Nanobody variants against SpoIIAA-like

The target is SpoIIAA-like, from Eubacteriales.

Target sequence: MRDAQNNVIIRESFSMAFQGGEIWFCQLDALYEEKELVMEKFHKDMDSIRRPSATGLVGINLNQTAVDREMAAEIANRLIEFEKLRRVVFVGVNRKIKHVIKKQLSHSGKTIGFLYTFIEDFEKAKLWLVGKQ

Starting nanobody: EVQLVESGGGLVQPGGSLTLSCAASAFNVRFYLMAWYRQAPGKKRELVAGIDVWGTTYYDDSVKGRFTISRDNAKNSVYLQMNSLRAEDTAVYYCARARWRNFDEALGVWGQGTLVTVSS

The two are predicted to dock like this:
């Protein structure tokens, strides 16, 4: 079992000012088949935005990253645990995984405190996060 | 509800063995950093062992070679095998869903603890 595949480029998650808001992007893109790395990075990144400065406007970039049903359900589970999320946009999620995330969020048994959507275009995703509903 | 439940603590003689168990609910241990911590009376809680999403294990130097952490994904459980127990291993042992590098200030999920007493 591999701990990590050293030939992938791991992009840092970041925050930025955008049209009067502050948004945060969890960069999980271009990790291909490194599923353990995806989940470790996701949890580490989400732990970092639980600090008081987080605005709750979060993009999750999964372009060019393999996500299976179990991973998708667990990503949704972790987001439900977050108290301060306001909006979440998923980028780069295929139709199968989109369905798993929707199902998990609707069947949690808890009222989720954030709006969410799926947008492929990065600029449109940023616009949605800052309230251009 | 996200929960961790420890079991398996008890009274054991020096040189003895115990296996601690940690059953998780409402999340999948496969996808998280999981750890055992312990707290002796009057002391701060300290990391004992950890296991990451790749299955790589980490141990405090004081237990290395004597303790083994493992994970059973099918049972959604984490274990701590403790061998060659010493009086200084006496503590309440806690299972945690850990922020491995930030465990001192972790926002992780903790169990209730299970007491291990090593005494003749």
């Amino acid at each position: 079992m591999r701990d990590a595949q050293n030939n992938v480029i791991i992009r840092e998650s970041f925050s930025m000012a955008f049209q009067g808001g502050e948004i945060w992007f969890c960069q999980l893109d271009a990790l291909y088949e490194e599923k353990e790395l995806v989940m470790e990075k996701f949890h580490k990144d989400m732990d970092s935005i639980r600090r008081p400065s987080a605005t709750g406007l979060v993009g999750i970039n999964l372009n060019q990253t393999a996500v299976d049903r179990e991973m998708a359900a667990e990503i949704a589970n972790r987001l439900i645990e977050f108290e301060k999320l306001r909006r979440v946009v998923f980028v780069g999620v295929n139709r199968k995984i989109k369905h798993v995330i929707k199902k998990q969020l609707s069947h949690s048994g808890k009222t989720i405190g954030f709006l969410y959507t799926f947008i492929e275009d990065f600029e449109k995703a940023k616009l949605w996060l800052v309230g251009k509903q | 509800e996200v929960q961790l439940v420890e079991s398996g603590g008890g009274l054991v003689q020096p040189g003895g063995s115990l296996t601690l168990s940690c059953a998780a609910s409402a999340f999948n241990v496969r996808f998280y950093l999981m750890a055992w911590y312990r707290q002796a009376p009057g002391k701060k809680r300290e990391l004992v062992a950890g296991i990451d999403v790749w299955g790589t294990t980490y141990y405090d130097d004081s237990v290395k070679g004597r303790f083994t952490i493992s994970r059973d994904n099918a049972k959604n459980s984490v274990y701590l095998q403790m061998n060659s127990l010493r009086a200084e291993d006496t503590a309440v042992y806690y299972c945690a869903r850990a922020r491995w590098r930030n465990f001192d200030e972790a926002l992780g999920v903790w169990g209730q603890g299970t007491l291990v007493t090593v005494s003749s």

All structures and binding changes here are computed predictions, with nothing measured at the bench.

The first design makes two swaps in the starting nanobody, V53A and R101E. Val53 in CDR2 rests against the target's Glu36, while Arg101 in CDR3 has no lasting partner. Engagement of the target is predicted to wane, and the variant has no reliable placement. Lost packing or the charge reversal could be responsible, but the pair does not separate them. The starting sequence remains the parent, meaning the best design so far and the one that receives the next swap.

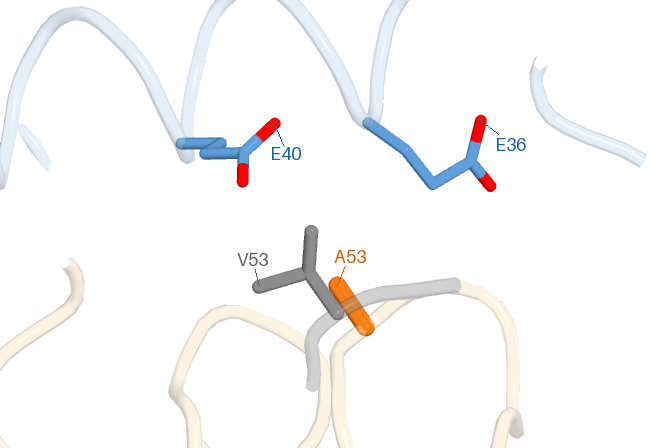
V53A beside target Glu36 and Glu40, with the old side chain in gray, the new one in orange and target residues in blue. Only one of the repeated predictions is pictured each time, with dashes for its possible hydrogen bonds; the description keeps to bonds found in a majority of the models.

F31Y adds a hydroxyl in CDR1. Phe31 nestles among the target's Met39, Glu70, Met71 and Glu74 and has a backbone hydrogen bond to its His43. With this swap applied, binding is expected to drop sharply. No dependable pose emerges. A plausible reading is that the methionine-lined patch has neither room nor a suitable partner for a polar tip on the ring.

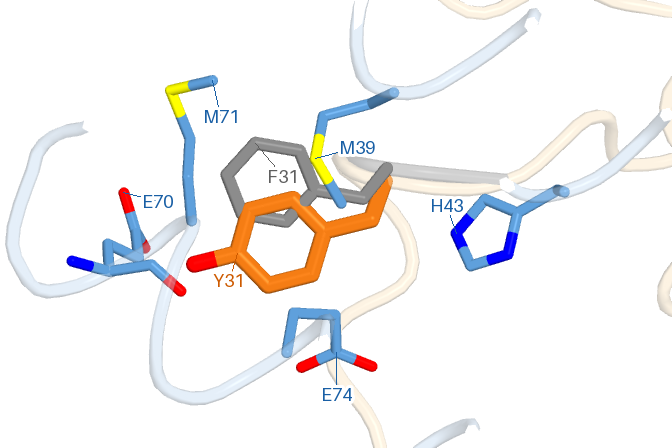
F31Y laid onto the parent's pose, among target Met39, His43, Glu70, Met71 and Glu74.

W54E puts an acid in CDR2, where Trp54 lies across the target's Glu36, Leu37 and Glu40. Against the parent, the variant shows a large loss in computed affinity, and its contacts cannot be assigned. The swap probably costs twice, removing a broad packing surface and bringing a negative charge toward the target's glutamates.

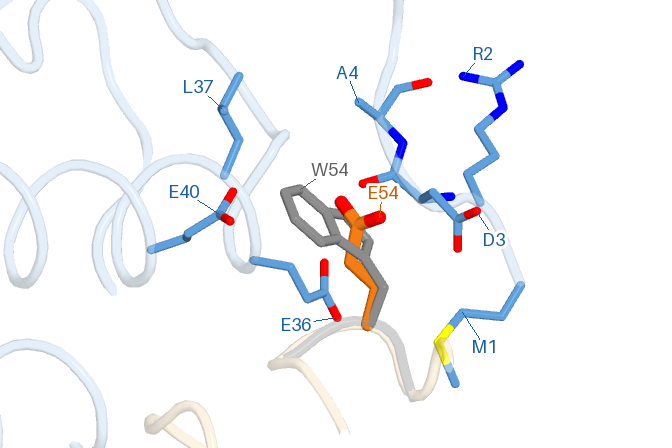
W54E laid onto the parent's pose, near target Met1, Arg2, Glu36, Leu37 and Glu40.

W54I replaces the same tryptophan with a smaller, branched hydrocarbon. The prediction is a setback, though a milder one than with glutamate. The pose is again uncertain. Hydrophobic character alone appears insufficient, perhaps because isoleucine cannot span the target helix from Glu36 to Glu40 as a flat indole does.

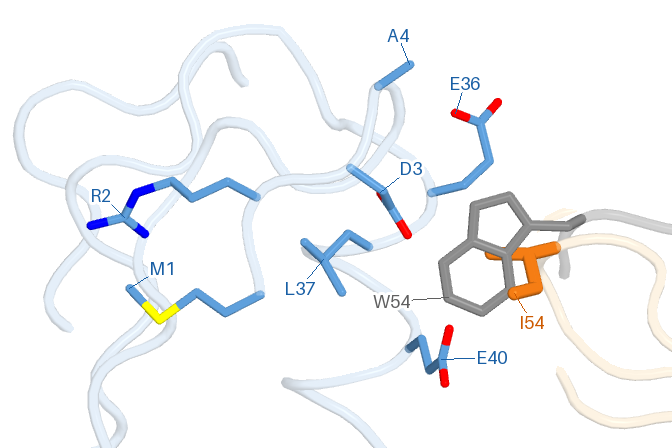
W54I near target Met1, Arg2, Glu36, Leu37 and Glu40.

The next design pairs F27H in CDR1 with E105W in CDR3. Phe27 only grazes the target's Glu74, and Glu105 holds no regular contact. Modelled engagement falls steeply, leaving no trustworthy arrangement of the complex. Such sparse contacts do not explain the loss. Either swap might disturb the shape of its loop, and neither can be blamed alone.

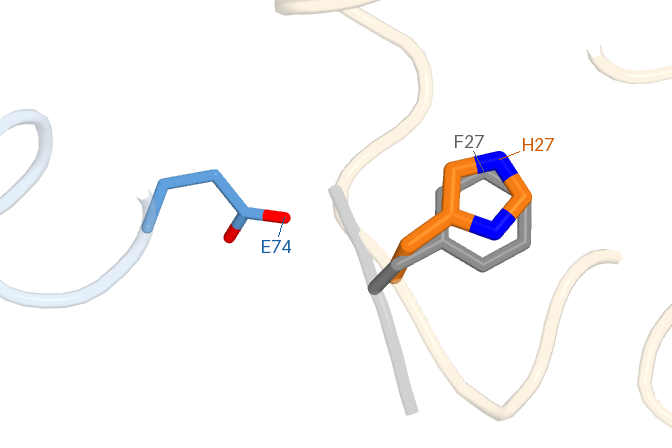
F27H laid onto the parent's pose, beside target Glu74.

L33D changes a CDR1 leucine that has no consistent contact with the target. If aspartate goes in here, binding is predicted to go far down. The variant finds no clear position on the target. The effect may be indirect: Leu33 could support the neighboring binder residues Phe31 and Tyr32, and an acid in its place could also be repelled by the target's nearby Glu40.

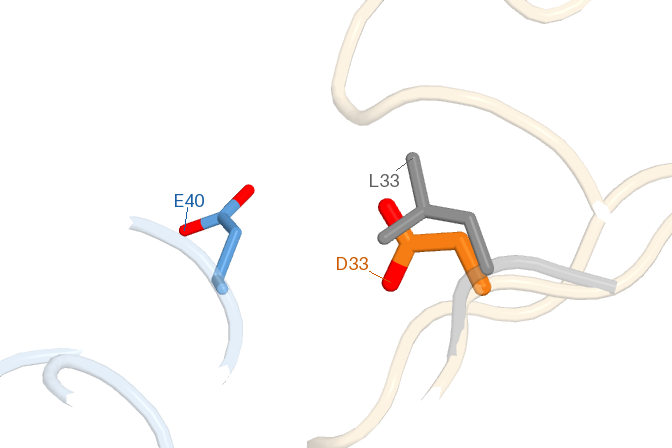
L33D laid onto the parent's pose, near target Glu40.

V53T exchanges a methyl group for a hydroxyl on the CDR2 valine that leans on the target's Glu36. The computed result is a large loss in affinity, with no pose firm enough to inspect. Threonine is close to valine in shape, which suggests that nonpolar character matters here. The earlier decline with alanine fits a need for bulk as well, although a second swap clouds that comparison.

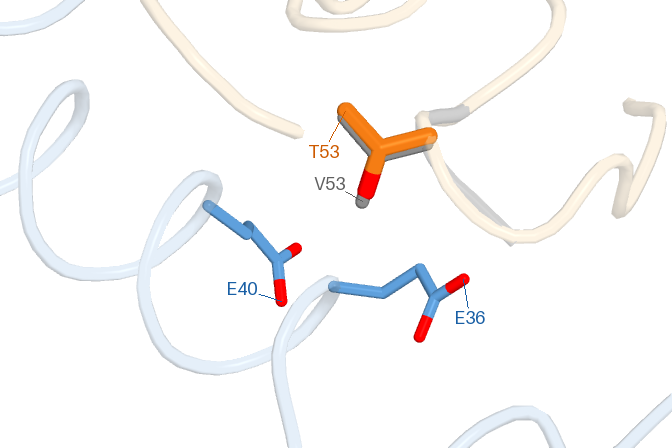
V53T laid onto the parent's pose, beside target Glu36 and Glu40.

F31P puts proline in place of the CDR1 ring that sits against the target's Met39 and Met71. This is likely a major setback for modelled binding. Where the variant would sit is unresolved. Proline removes the aromatic surface and constrains the main chain, so it may spoil both the packing and the backbone hydrogen bond to the target's His43.

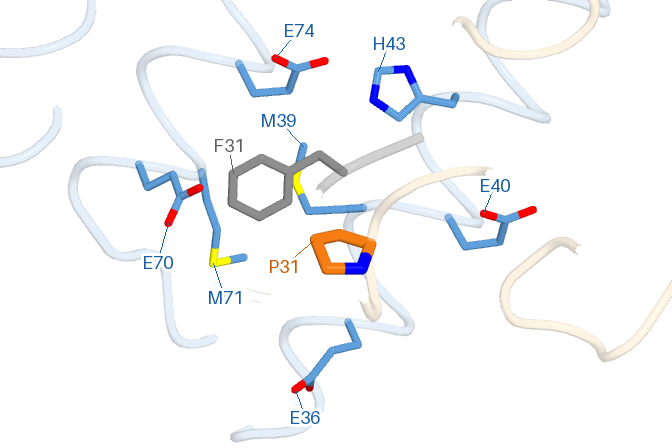
F31P among target Met39, His43, Glu70, Met71 and Glu74.

Y32R alters the next CDR1 residue, a tyrosine that lies against the target's His43 and Glu74 and hydrogen-bonds to the latter. Predicted engagement weakens greatly, and no new contacts can be read with confidence. Arginine could in principle pair with Glu74, but a flexible, charged chain seems a poor substitute for a ring, especially with the target's Arg78 nearby. The parent is still the starting sequence.

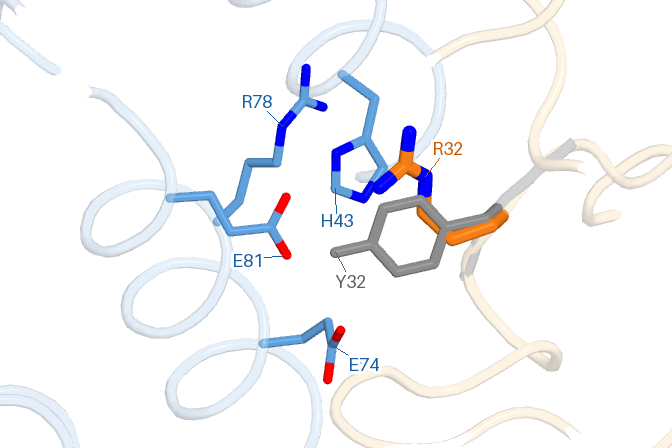
Y32R laid onto the parent's pose, near target His43, Glu74, Arg78 and Glu81.

Another design combines Y32W with R101Q, replacing that same tyrosine and the CDR3 arginine that lacks a lasting partner. With both applied, binding is expected to go up. Trp32 keeps the packing against the target's His43 and the hydrogen bond to Glu74, and now lies against Arg78. Gln101 has no regular contact. Elsewhere, binder Thr56 gains a hydrogen bond to target Arg2, and binder Arg97 is no longer close to the like charge of Arg78. The indole plausibly helps by offering a wider face while still donating a hydrogen bond, but removing the charge at position 101 may also contribute. Both swaps pass into the new parent.

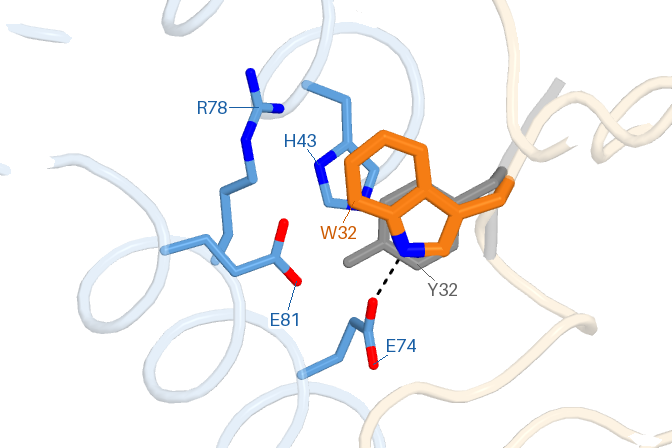
Y32W near target His43, Glu74, Arg78 and Glu81.

W100Y changes a CDR3 tryptophan that makes no sustained contact with the target. Compared with the parent, the variant shows a large gain in predicted affinity. Tyr100 settles against the target's Glu40, His43 and Lys44 and makes a backbone hydrogen bond to Asp47. The smaller ring probably fits a stretch of helix that the indole could not. CDR1 also adjusts, with Asn28 now packing against target Glu74 and Trp32 against target Asn77, although binder Arg30 comes near the like charge of target Lys35. This design becomes the parent.

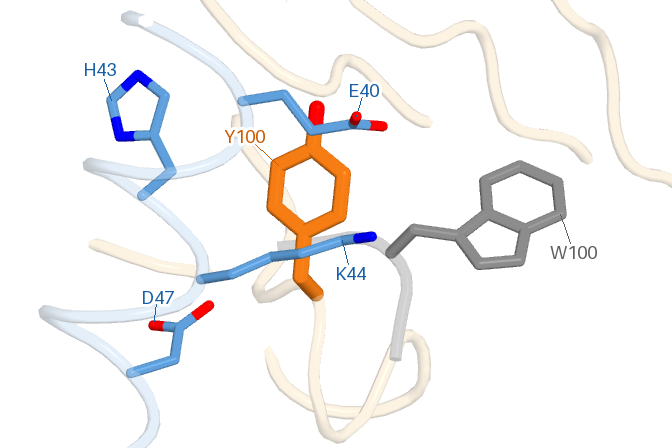
W100Y, with the old binder laid onto the new pose, near target Glu40, His43, Lys44 and Asp47.

F27K and Y100R together introduce two positive charges. Phe27 in CDR1 just brushes the target's Glu74 and Asn77, while Tyr100 in CDR3 lies along its Glu40, His43 and Lys44. The pair is predicted to be a severe setback and yields no credible pose. Trading the tyrosine ring for a cation beside Lys44 is a reasonable suspect. However, both designs that replace Phe27 fare badly, so that swap may matter too. Neither is kept.

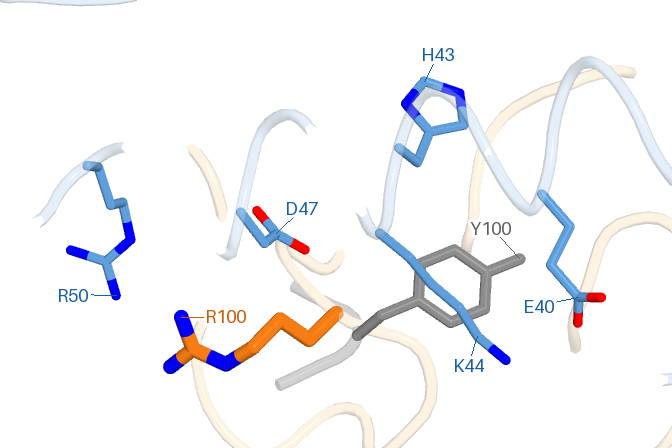
Y100R laid onto the parent's pose, near target Glu40, His43, Lys44, Asp47 and Arg50.

R99Y replaces a CDR3 arginine that packs against the target's Asp47 and forms a salt bridge with it, while sitting close to the target's Arg50 and Arg78. Modelled engagement intensifies. Tyr99 lies against Asp47, Arg50 and Arg78, suggesting that ring packing and relief from repulsion outweigh the lost salt bridge. Binder Trp54 adds contact with target Met1 and binder Arg97 with target Glu81, while binder Gln101 gives up a contact with Asp47 that it has in the parent. R99Y is carried forward.

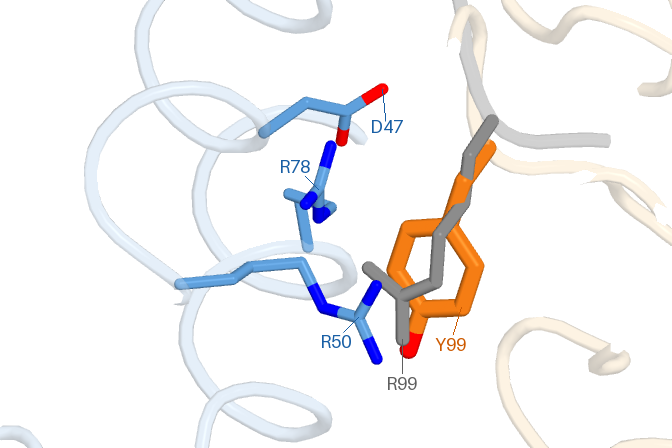
R99Y among target Asp47, Arg50 and Arg78.

N28M lengthens a CDR1 residue that touches the target's Glu74 and makes a backbone hydrogen bond to it. With methionine here, binding is expected to stay about flat. Met28 preserves both interactions and also reaches the target's Glu70. On the binder, Gln101 regains target Asp47, Arg30 moves away from target Lys35, and Trp54 loses target Met1. These shifts may cancel, and a backbone bond should depend little on the side chain. The parent keeps Asn28.

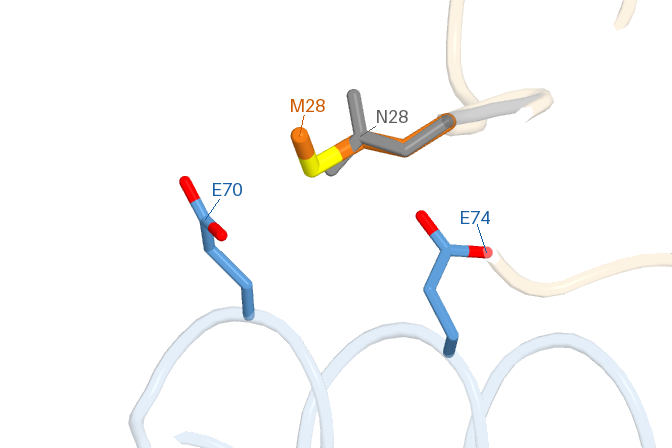
N28M beside target Glu70 and Glu74.

F31G removes the CDR1 side chain that fills the space among the target's Met39, Glu70, Met71 and Glu74. The variant shows a heavy loss in computed affinity and cannot be placed reliably. Glycine presumably leaves the patch empty and loosens the loop. The swap is dropped.

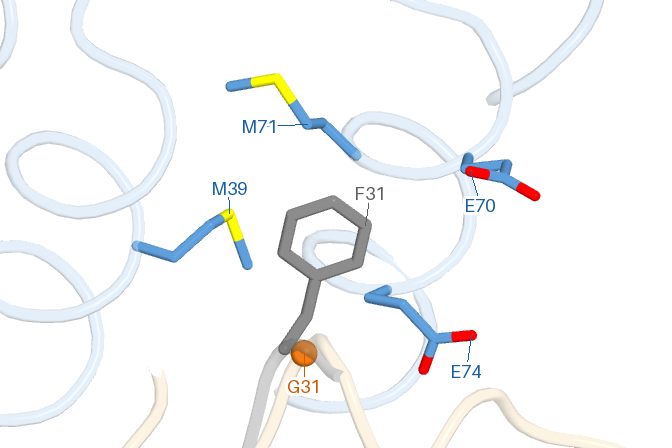
F31G laid onto the parent's pose, among target Met39, Glu70, Met71 and Glu74.

The highest-ranked design of the series carries Y32W, R99Y, W100Y and R101Q, and its predicted binding is far better than that of the start.

Final nanobody: EVQLVESGGGLVQPGGSLTLSCAASAFNVRFWLMAWYRQAPGKKRELVAGIDVWGTTYYDDSVKGRFTISRDNAKNSVYLQMNSLRAEDTAVYYCARAYYQNFDEALGVWGQGTLVTVSS

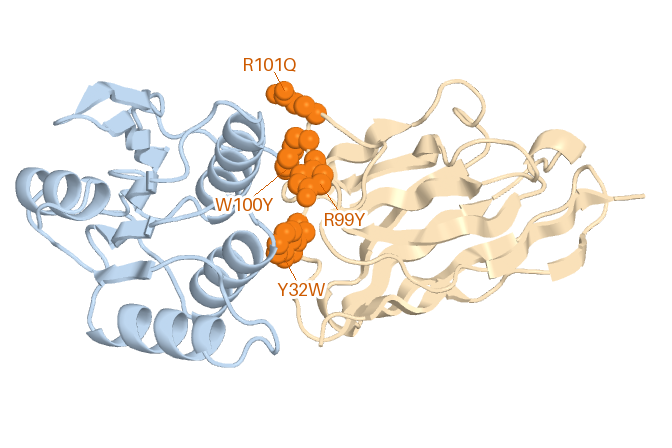
The whole final complex, with the target in pale blue, the binder in pale orange and the side chains that differ from the start as orange spheres.

The predictions favor a binder that lays aromatic rings across this target's highly charged helices, with a particular ring at each site. In CDR1, position 31 suits phenylalanine against the target's Met39 and Met71, and tyrosine, proline and glycine all rank far lower. Position 32 appears to need a ring that can hydrogen-bond to target Glu74, with tryptophan preferred, at least alongside Gln101. In CDR2, nonpolar Val53 and broad Trp54 cover the target around Glu36, Leu37 and Glu40. In CDR3, tyrosine is favored over arginine at position 99, facing target Asp47, Arg50 and Arg78, and over tryptophan at position 100, facing target Glu40, His43 and Lys44. Around these rings, the final model has salt bridges from binder Arg97 to target Glu81 and from binder Glu105 to target Arg50, and binder Leu107 rests on target Arg78 and Glu81. Position 28 accepts either asparagine or methionine.

The predictions disfavor shrinking the binder's Phe31 or Trp54, adding a hydroxyl at position 31 or 53, and placing arginine at 32 or an acid at 54. They also favor keeping Leu33 and, less certainly, Phe27, despite how little these touch the target. Because acids and bases lie side by side on this surface, a charge that attracts one can be repelled by its neighbor, and a well-fitted neutral ring is often expected to bind better.